Q: How does a binder grip a site where exposed strands mix valines with polar side chains, next to a glycine- and cysteine-rich loop that offers little besides backbone? The target is a CGCGG family rSAM-modified RiPP protein from Haloarcula, and the binder is a nanobody.

Target sequence: MSHSHEDVSPVTTEVHDNSWSANLETPAHADDLDMVVEQAIDAVEKTTVGNHVNLVSHADHGHPDTYLFDALADVFGETISTEYVQQCGCGGHVTRVHREA

Starting nanobody: QVQLQESGGGLVQAGGSLRLSCAASGSIDIKMDIGWYRQAPGKLRELVAAITDDGDLYYADSVKGRFTISRDNAKNTVYLQMNSLKAEDTAVYYCNAMLINEDDFELYWGQGTQVTVSS

Co-folded model of the target and the binder:
Amino acid sequence: MSHSHEDVSPVTTEVHDNSWSANLETPAHADDLDMVVEQAIDAVEKTTVGNHVNLVSHADHGHPDTYLFDALADVFGETISTEYVQQCGCGGHVTRVHREA
Amino acid sequence: QVQLQESGGGLVQAGGSLRLSCAASGSIDIKMDIGWYRQAPGKLRELVAAITDDGDLYYADSVKGRFTISRDNAKNTVYLQMNSLKAEDTAVYYCNAMLINEDDFELYWGQGTQVTVSS
Repeated sequence: MSHSHEDVSPVTTEVHDNSWSANLETPAHADDLDMVVEQAIDAVEKTTVGNHVNLVSHADHGHPDTYLFDALADVFGETISTEYVQQCGCGGHVTRVHREA
Repeated sequence: QVQLQESGGGLVQAGGSLRLSCAASGSIDIKMDIGWYRQAPGKLRELVAAITDDGDLYYADSVKGRFTISRDNAKNTVYLQMNSLKAEDTAVYYCNAMLINEDDFELYWGQGTQVTVSS
């Protein structure tokens, strides 16, 4: 094993039976796009059907439609819908992912 | 329910100034982030300036030093002072309020006000 994944903590440890927001714009996220994608997938997995998660990604990675939307579609297919919401006043980009099924 | 009304747009010559106002009404909670966004024809809506609930300020690089956002809590109004206007500032300007709930947020948009900068 050439490097460790044990330093990457999930953004949440619980399944959310409500709509919620995941902070993916910390300095660690700015330095590691793979972590952003991995934690985005984990956040969606931990969101119950009928709810959404707002994924707040760091501006340094650019617009999430260039890297995040395809990654989510590959994992979840038609069980989710993904929309770009806006750039927030914090500078980060907000993607809203709805669990449809 | 929150309602936002922009005003202050219009036609101005390059180098001129305008002041936009965003008046908020309805069930206003002071815990809101307020931002100005603009959209030029054929372009995506972009964040121009914002003031957070805590009073922190954000400005897009393209407007730094020329635009100033401010809030008057007594009037429930946010202002965007736009100085040294350029042709590229031509857009519809929208006020946006992000009402921060515990784990989620709600968005409210105004109808927009046109700003046109002529040479």

A: Every structure and outcome here is a computational prediction, not an assay result. Numbering runs sequentially along each chain, without an antibody scheme. At the start, the binder's CDR3 lies against target Trp20, Ser21, Asn54 and Val94, while binder Tyr37 and Asn96 hydrogen-bond to target Gln86. Each variant is compared with the baseline, the best design so far.

Q: Does Y58N, in CDR2, give a better, worse or equivalent binder?

A: A better one, as predicted, and it becomes the baseline. Tyr58 rests on target Gly89, whereas asparagine only grazes that loop. Binder Ala50 now meets target Gly89, and binder Met98 meets target Cys88, so the smaller side chain may let the loop settle closer.

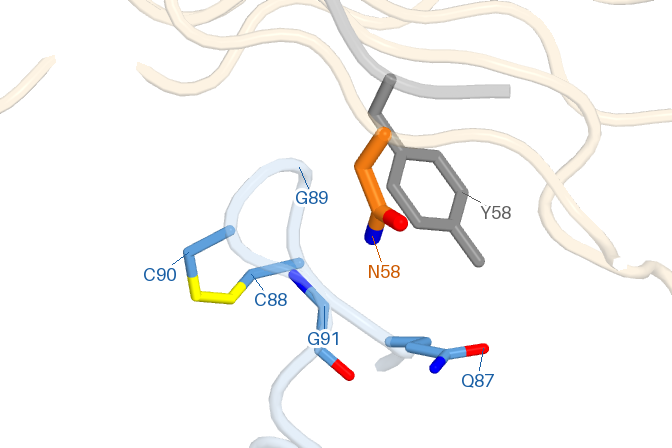
Y58N beside target Gln87 to Gly91, with the old side chain gray, the new one orange and target residues blue. Each close-up shows one of several predicted models, with close polar atoms joined by dashes; the text follows the consensus of the predictions, so the two can differ.

Q: What is the effect of N58I with the CDR3 substitutions D103F, D104S and F105L?

A: Unfavourable: predicted binding suffers. In the baseline, binder Asp103 contacts target Trp20 and Ser21, binder Asp104 hydrogen-bonds to target His52 and Asn54, and binder Phe105 covers target Asn54 and Val94. The variant cannot be placed reliably, and no single substitution can be blamed.

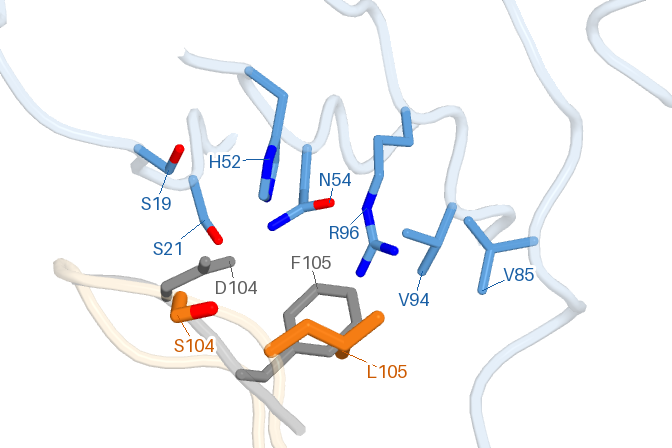
D104S and F105L near target Ser19, His52, Asn54, Val94 and Arg96.

Q: Does I100L, in CDR3, make the association less stable?

A: No, modelled stability is about the same, and Ile100 stays. Neither isomer keeps in contact with the target here. A new hydrogen bond from binder Asp103 to target Asn18 brings no evident benefit.

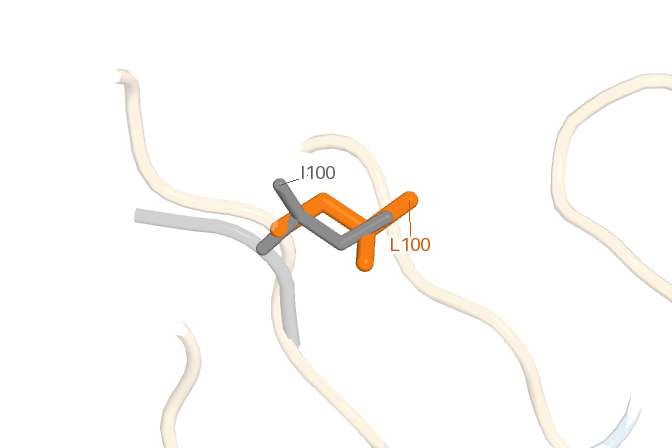
I100L, with no target residue near enough to draw.

Q: Which binds more tightly, the D103Y variant or the baseline?

A: The baseline is predicted to. Tyrosine keeps the backbone-to-backbone bond with target Ser21 but loses the other bond to it and the contact with target Trp20. The larger ring finds no replacement partner.

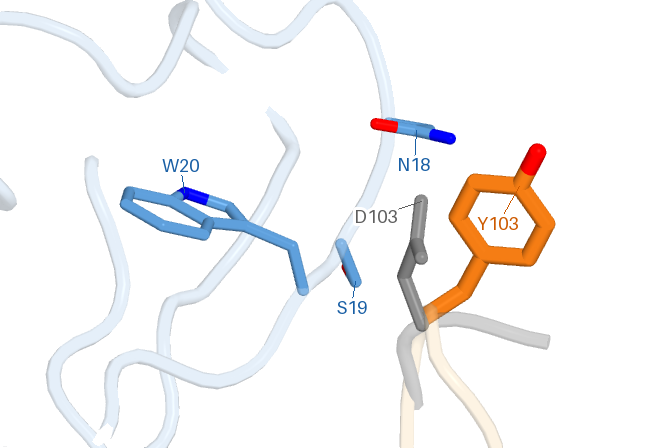
D103Y beside target Asn18, Ser19 and Trp20.

Q: Would F105N count as affinity maturation?

A: No, it sharply erodes predicted affinity. Phenylalanine lies against target Asn54 and Val94, and with asparagine no dependable binding arrangement emerges. A small amide probably cannot replace the ring's broad nonpolar surface.

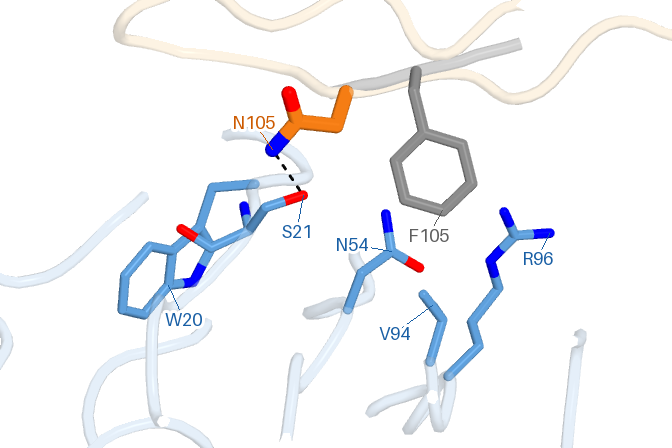
F105N among target Trp20, Ser21, Asn54, Val94 and Arg96.

Q: Is N96H, at the base of CDR3, better, worse or equivalent?

A: Far worse, by prediction. Binder Asn96 hydrogen-bonds to target Gln86, and the histidine variant has no trustworthy placement. Histidine can also form hydrogen bonds, but its bulkier ring may not fit this geometry.

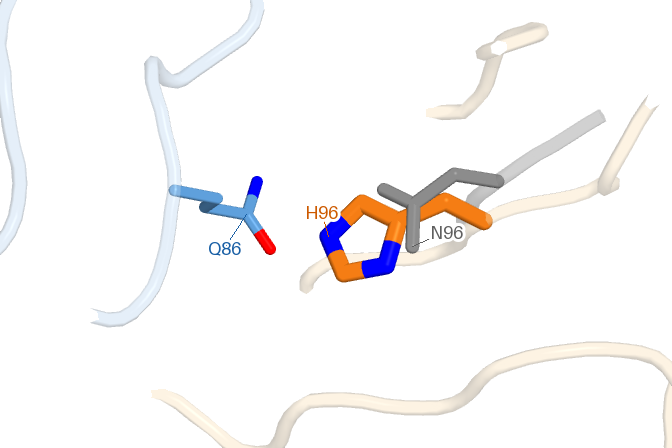
N96H beside target Gln86.

Q: How does N96K affect binding?

A: Very unfavourably: computed binding falls steeply, and again the complex is unresolved. Lysine is long, charged and unable to accept a hydrogen bond through its side chain. Together with histidine, it suggests that target Gln86 suits a compact amide partner here.

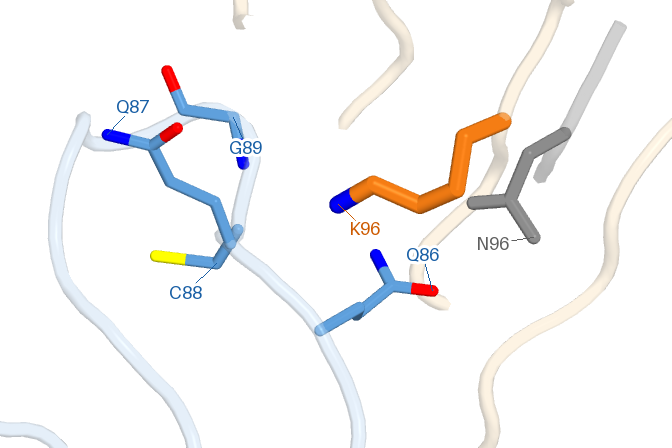
N96K near target Gln86, Gln87, Cys88 and Gly89.

Q: Do T52S, N96S, D104S and F105N together destabilise the association?

A: Yes, it is predicted to be far less stable, with no reliable geometry to inspect. Binder Thr52, in CDR2, only skims target Gly89 and Cys90, but the other replaced residues engage target Gln86, His52, Asn54 and Val94. F105N is very damaging alone and could suffice, so the cost of the others is unknown.

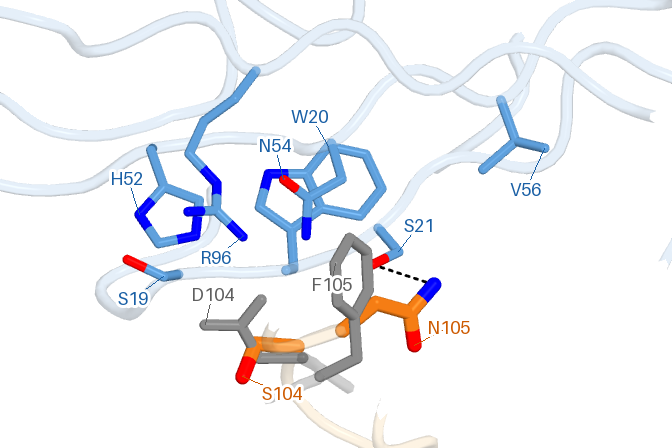
F105N and D104S near target Ser19, Trp20, His52, Asn54 and Arg96.

Q: Compare the baseline with a variant carrying D33E in CDR1 and L99Y, N101T and D103E in CDR3. Which binds more tightly?

A: The variant is expected to, and it becomes the baseline. Unlike the shorter aspartate, Glu33 reaches target Cys88 and hydrogen-bonds to the target's Gly89 backbone. Binder Thr101 gains a backbone bond to target Ser21, while binder Glu103 gives up target Trp20 and Ser21. Position 99 remains out of steady contact.

Elsewhere, binder Leu47, Ile100 and Glu102 gain contact with target Gly89, Ser21 and His16 respectively, and binder Asp104 lets go of target Ser19, His52 and Asn54. CDR3 appears to reseat itself, but the credit belongs to the whole set.

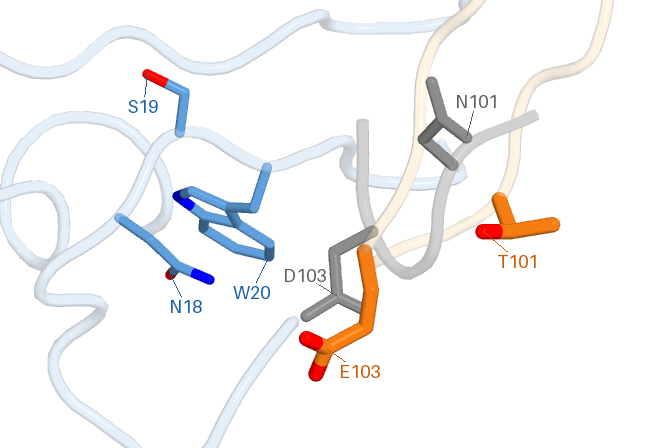
D103E and N101T near target Asn18, Ser19 and Trp20.

Q: Is L107S, late in CDR3, an affinity-maturing change?

A: Yes, predicted affinity rises, and Ser107 joins the baseline. Leucine merely leans on target Gln86, whereas serine hydrogen-bonds to it, plausibly a better match for a polar amide. Binder Leu47 adds a backbone bond to target Gln87, and binder Ile100 and Phe105 reach target Val94 and Val85 respectively. These gains seem to outweigh the lost packing of binder Glu33 on target Cys88 and binder Glu102 on target Trp20.

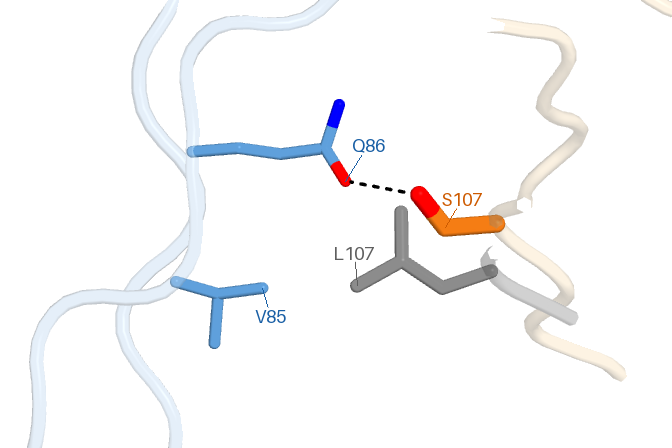
L107S beside target Val85 and Gln86.

Q: How does D104E rate: better, worse or equivalent?

A: Equivalent in the predictions, so Asp104 stays. Either acid only brushes target Ser21, which leaves the extra length little to act on.

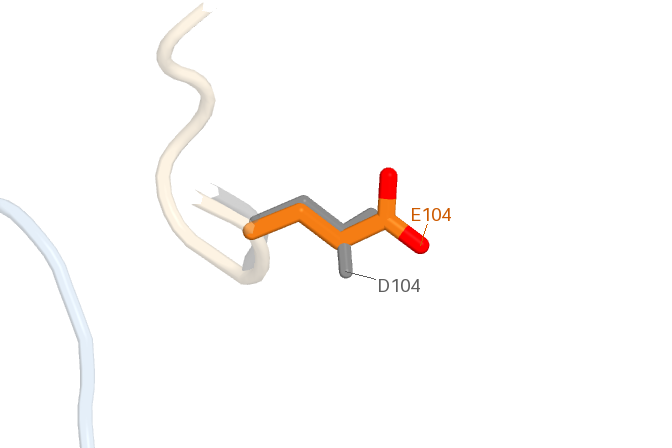
D104E, with no target residue within drawing range.

Q: What does reverting position 33, with E33D, do to binding?

A: The effect is neutral: predicted binding is unaltered, and Glu33 stays. Aspartate loses the hydrogen bond to the target's Gly89 backbone, so that bond appears dispensable in this baseline.

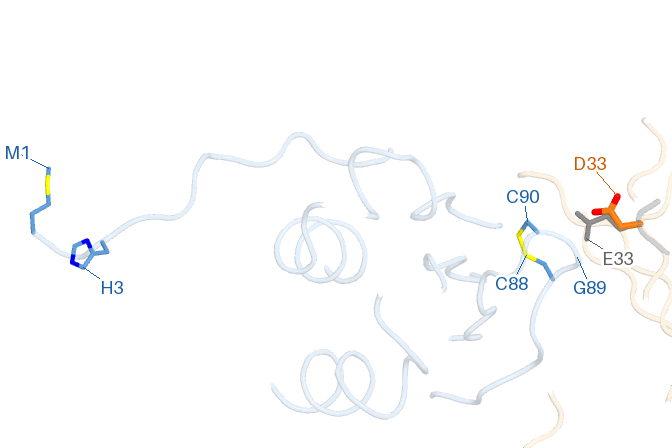
E33D near target Met1, His3, Cys88, Gly89 and Cys90.

Q: Does F105S make the complex less stable?

A: Yes, much less stable as modelled. The ring sits against target Val85 and Arg96, and serine trades this for a hydrogen bond to that arginine. As with asparagine, a small polar group seems a poor substitute for broad packing.

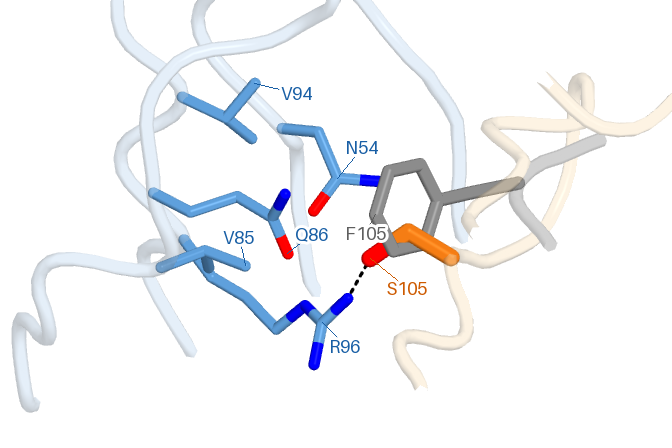
F105S among target Asn54, Val85, Gln86, Val94 and Arg96.

Q: Which holds the target more tightly, the baseline or a variant with E33D, D53S, N58R and M98S?

A: The baseline, by a wide predicted margin. Its Asn58 by now hydrogen-bonds to the backbone of target Gly89 and Cys90, which arginine hardly reaches. Its Met98, in CDR3, rests on target Gln86 and Cys88, contact that serine largely loses. Binder Phe105 shifts from target Arg96 to Gln86. Binder Asp33 still bonds to target Gly89, and position 53, in CDR2, has no steady contact either way. Positions 58 and 98 are the likeliest causes, though neither is isolated.

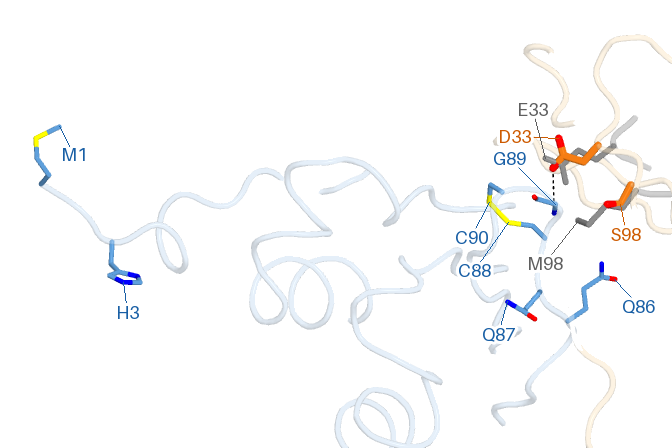
E33D and M98S near target Gln86 to Cys90.

Q: Would T101S mature affinity?

A: No, computed affinity stays flat, and Thr101 is kept. Both residues bond to target Ser21 through their backbone, which presumably makes threonine's methyl group unimportant.

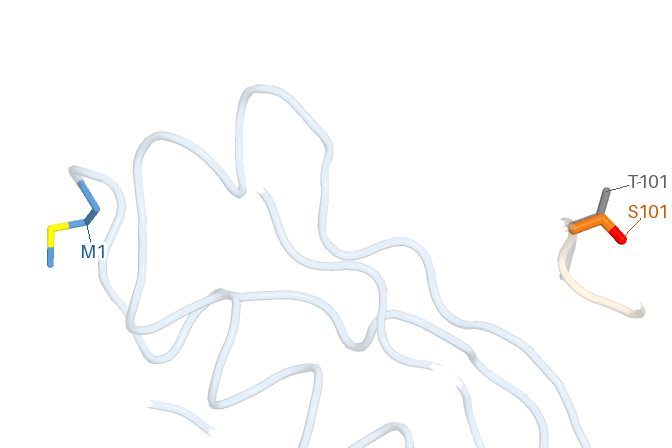
T101S with target Met1.

Q: Is the I100K variant a better, worse or equivalent binder?

A: A worse one, as predicted. Isoleucine nestles against target Ser21 and Val94, while lysine finds no lasting contact, probably because its charge suits the valine surface poorly. Binder Thr101 loses its bond to target Ser21, and binder Phe105 moves from target Val85 and Arg96 to Val94. A salt bridge from binder Asp104 to target Arg96 does not compensate.

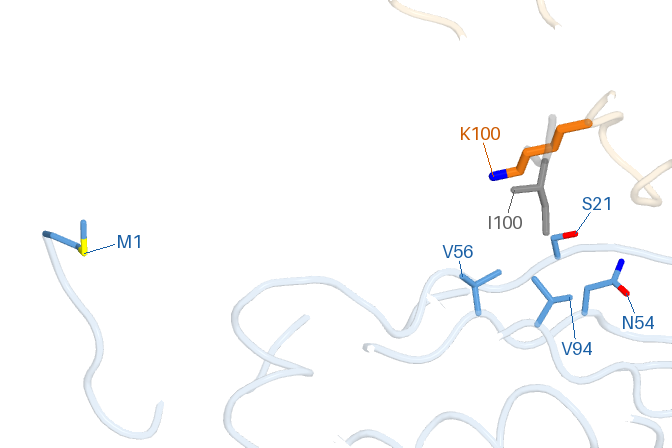
I100K near target Ser21, Asn54, Val56 and Val94.

Q: How would you characterise E33T?

A: As neutral: expected binding is about the same, and the baseline stands. Threonine loses the bond to target Gly89, and binder Ile100 slips off target Val94, without evident cost. Position 33 again looks tolerant, and the valine contact alone seems not to explain isoleucine's value.

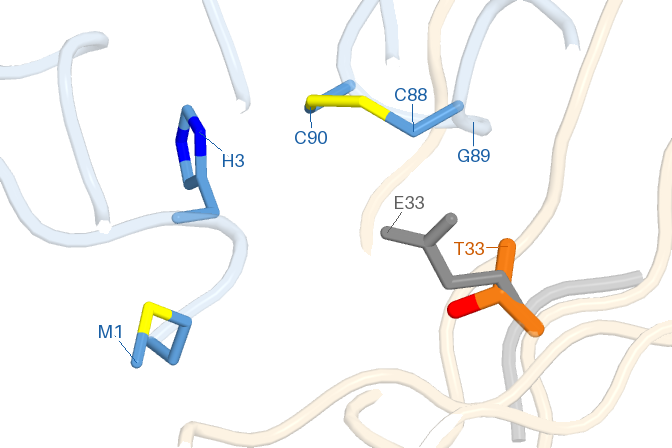
E33T near target Met1, His3, Cys88, Gly89 and Cys90.

Q: Is the association less stable with E33L, I100R, T101D and S107N?

A: Yes, predicted stability drops greatly. Binder Arg100 leaves target Ser21 and Val94 and only grazes target Glu25, while binder Asp101 loses the backbone bond to target Ser21. The binder's hold on target Gln87 and the Cys90 backbone also loosens.

Binder Leu33 exchanges a hydrogen bond for packing on target Gly89 and Cys90. Binder Asn107 keeps the bond to target Gln86, binder Tyr37 adds one, and binder Phe105 reaches target Asn54, yet these are not enough. The lysine result makes Arg100 a suspect without proving it responsible.

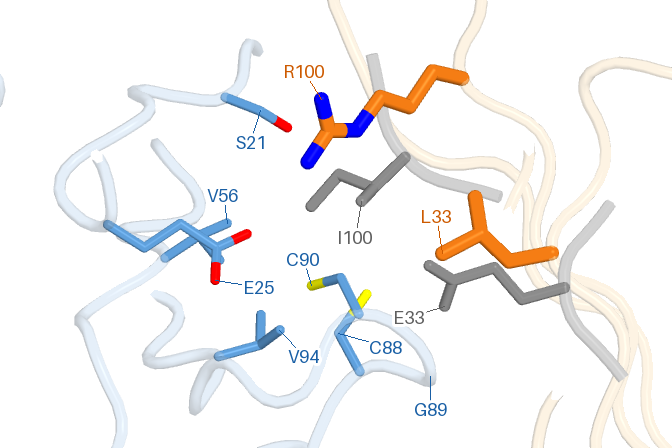
E33L and I100R near target Ser21, Glu25, Gly89, Cys90 and Val94.

Q: Between I100F and the baseline, which binds more tightly?

A: The baseline, in the predictions. Phenylalanine keeps contact with target Ser21 but meets target Val56 in place of Val94. Binder Thr101 and Glu102 lose their backbone bonds to target Ser21, and binder Phe105 leaves target Arg96. New bonds from binder Glu103 to target Trp20 and from binder Asp104 to target His52 and Asn54 do not make up for it. The ring probably displaces the loop, so shape seems to matter as well as hydrophobicity.

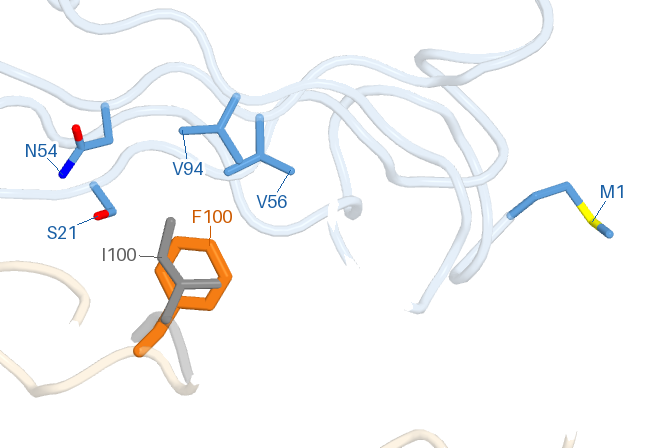
I100F near target Ser21, Asn54, Val56 and Val94.

Q: Which design is best overall?

A: The one carrying D33E, Y58N, L99Y, N101T, D103E and L107S. It is predicted to bind far better than the start, and its interface is modelled with confidence.

Final sequence: QVQLQESGGGLVQAGGSLRLSCAASGSIDIKMEIGWYRQAPGKLRELVAAITDDGDLNYADSVKGRFTISRDNAKNTVYLQMNSLKAEDTAVYYCNAMYITEEDFESYWGQGTQVTVSS

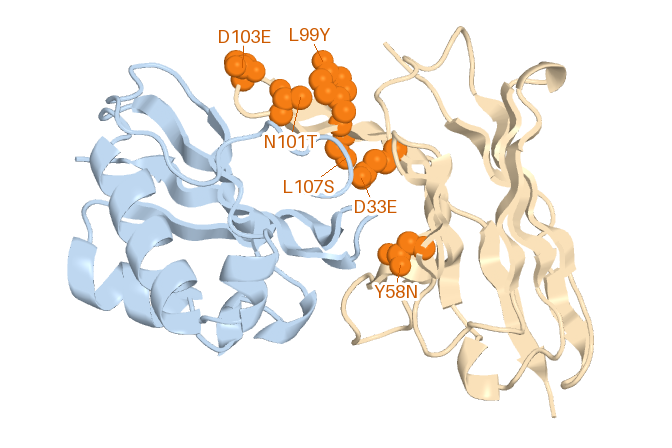
The whole final complex, with the target pale blue, the binder pale orange and side chains that differ from the start as orange spheres.

Q: What does this target want from a binder?

A: Around target Gln86, the predictions favour compact hydrogen-bonding partners, binder Asn96 and Ser107, with binder Met98 and Trp109 packed alongside. At the target's Gly89 and Cys90 they favour a small amide that can bond to exposed backbone, binder Asn58. Binder Tyr37, Leu47 and Ala50 support the target stretch from Gln87 to Gly89.

Across the strands they favour nonpolar side chains of suitable shape: an aromatic ring at binder position 105 and a branched aliphatic residue at 100, with the backbone of 101 and 102 bonded to target Ser21. Binder positions 33, 101 and 104 tolerate modest changes.

They disfavour histidine or lysine at binder position 96, small polar residues at 105, and a positive charge or an aromatic ring at 100. Changing binder Asn58 and Met98 together also looks risky, and a new hydrogen bond or salt bridge should not be assumed to repay lost packing.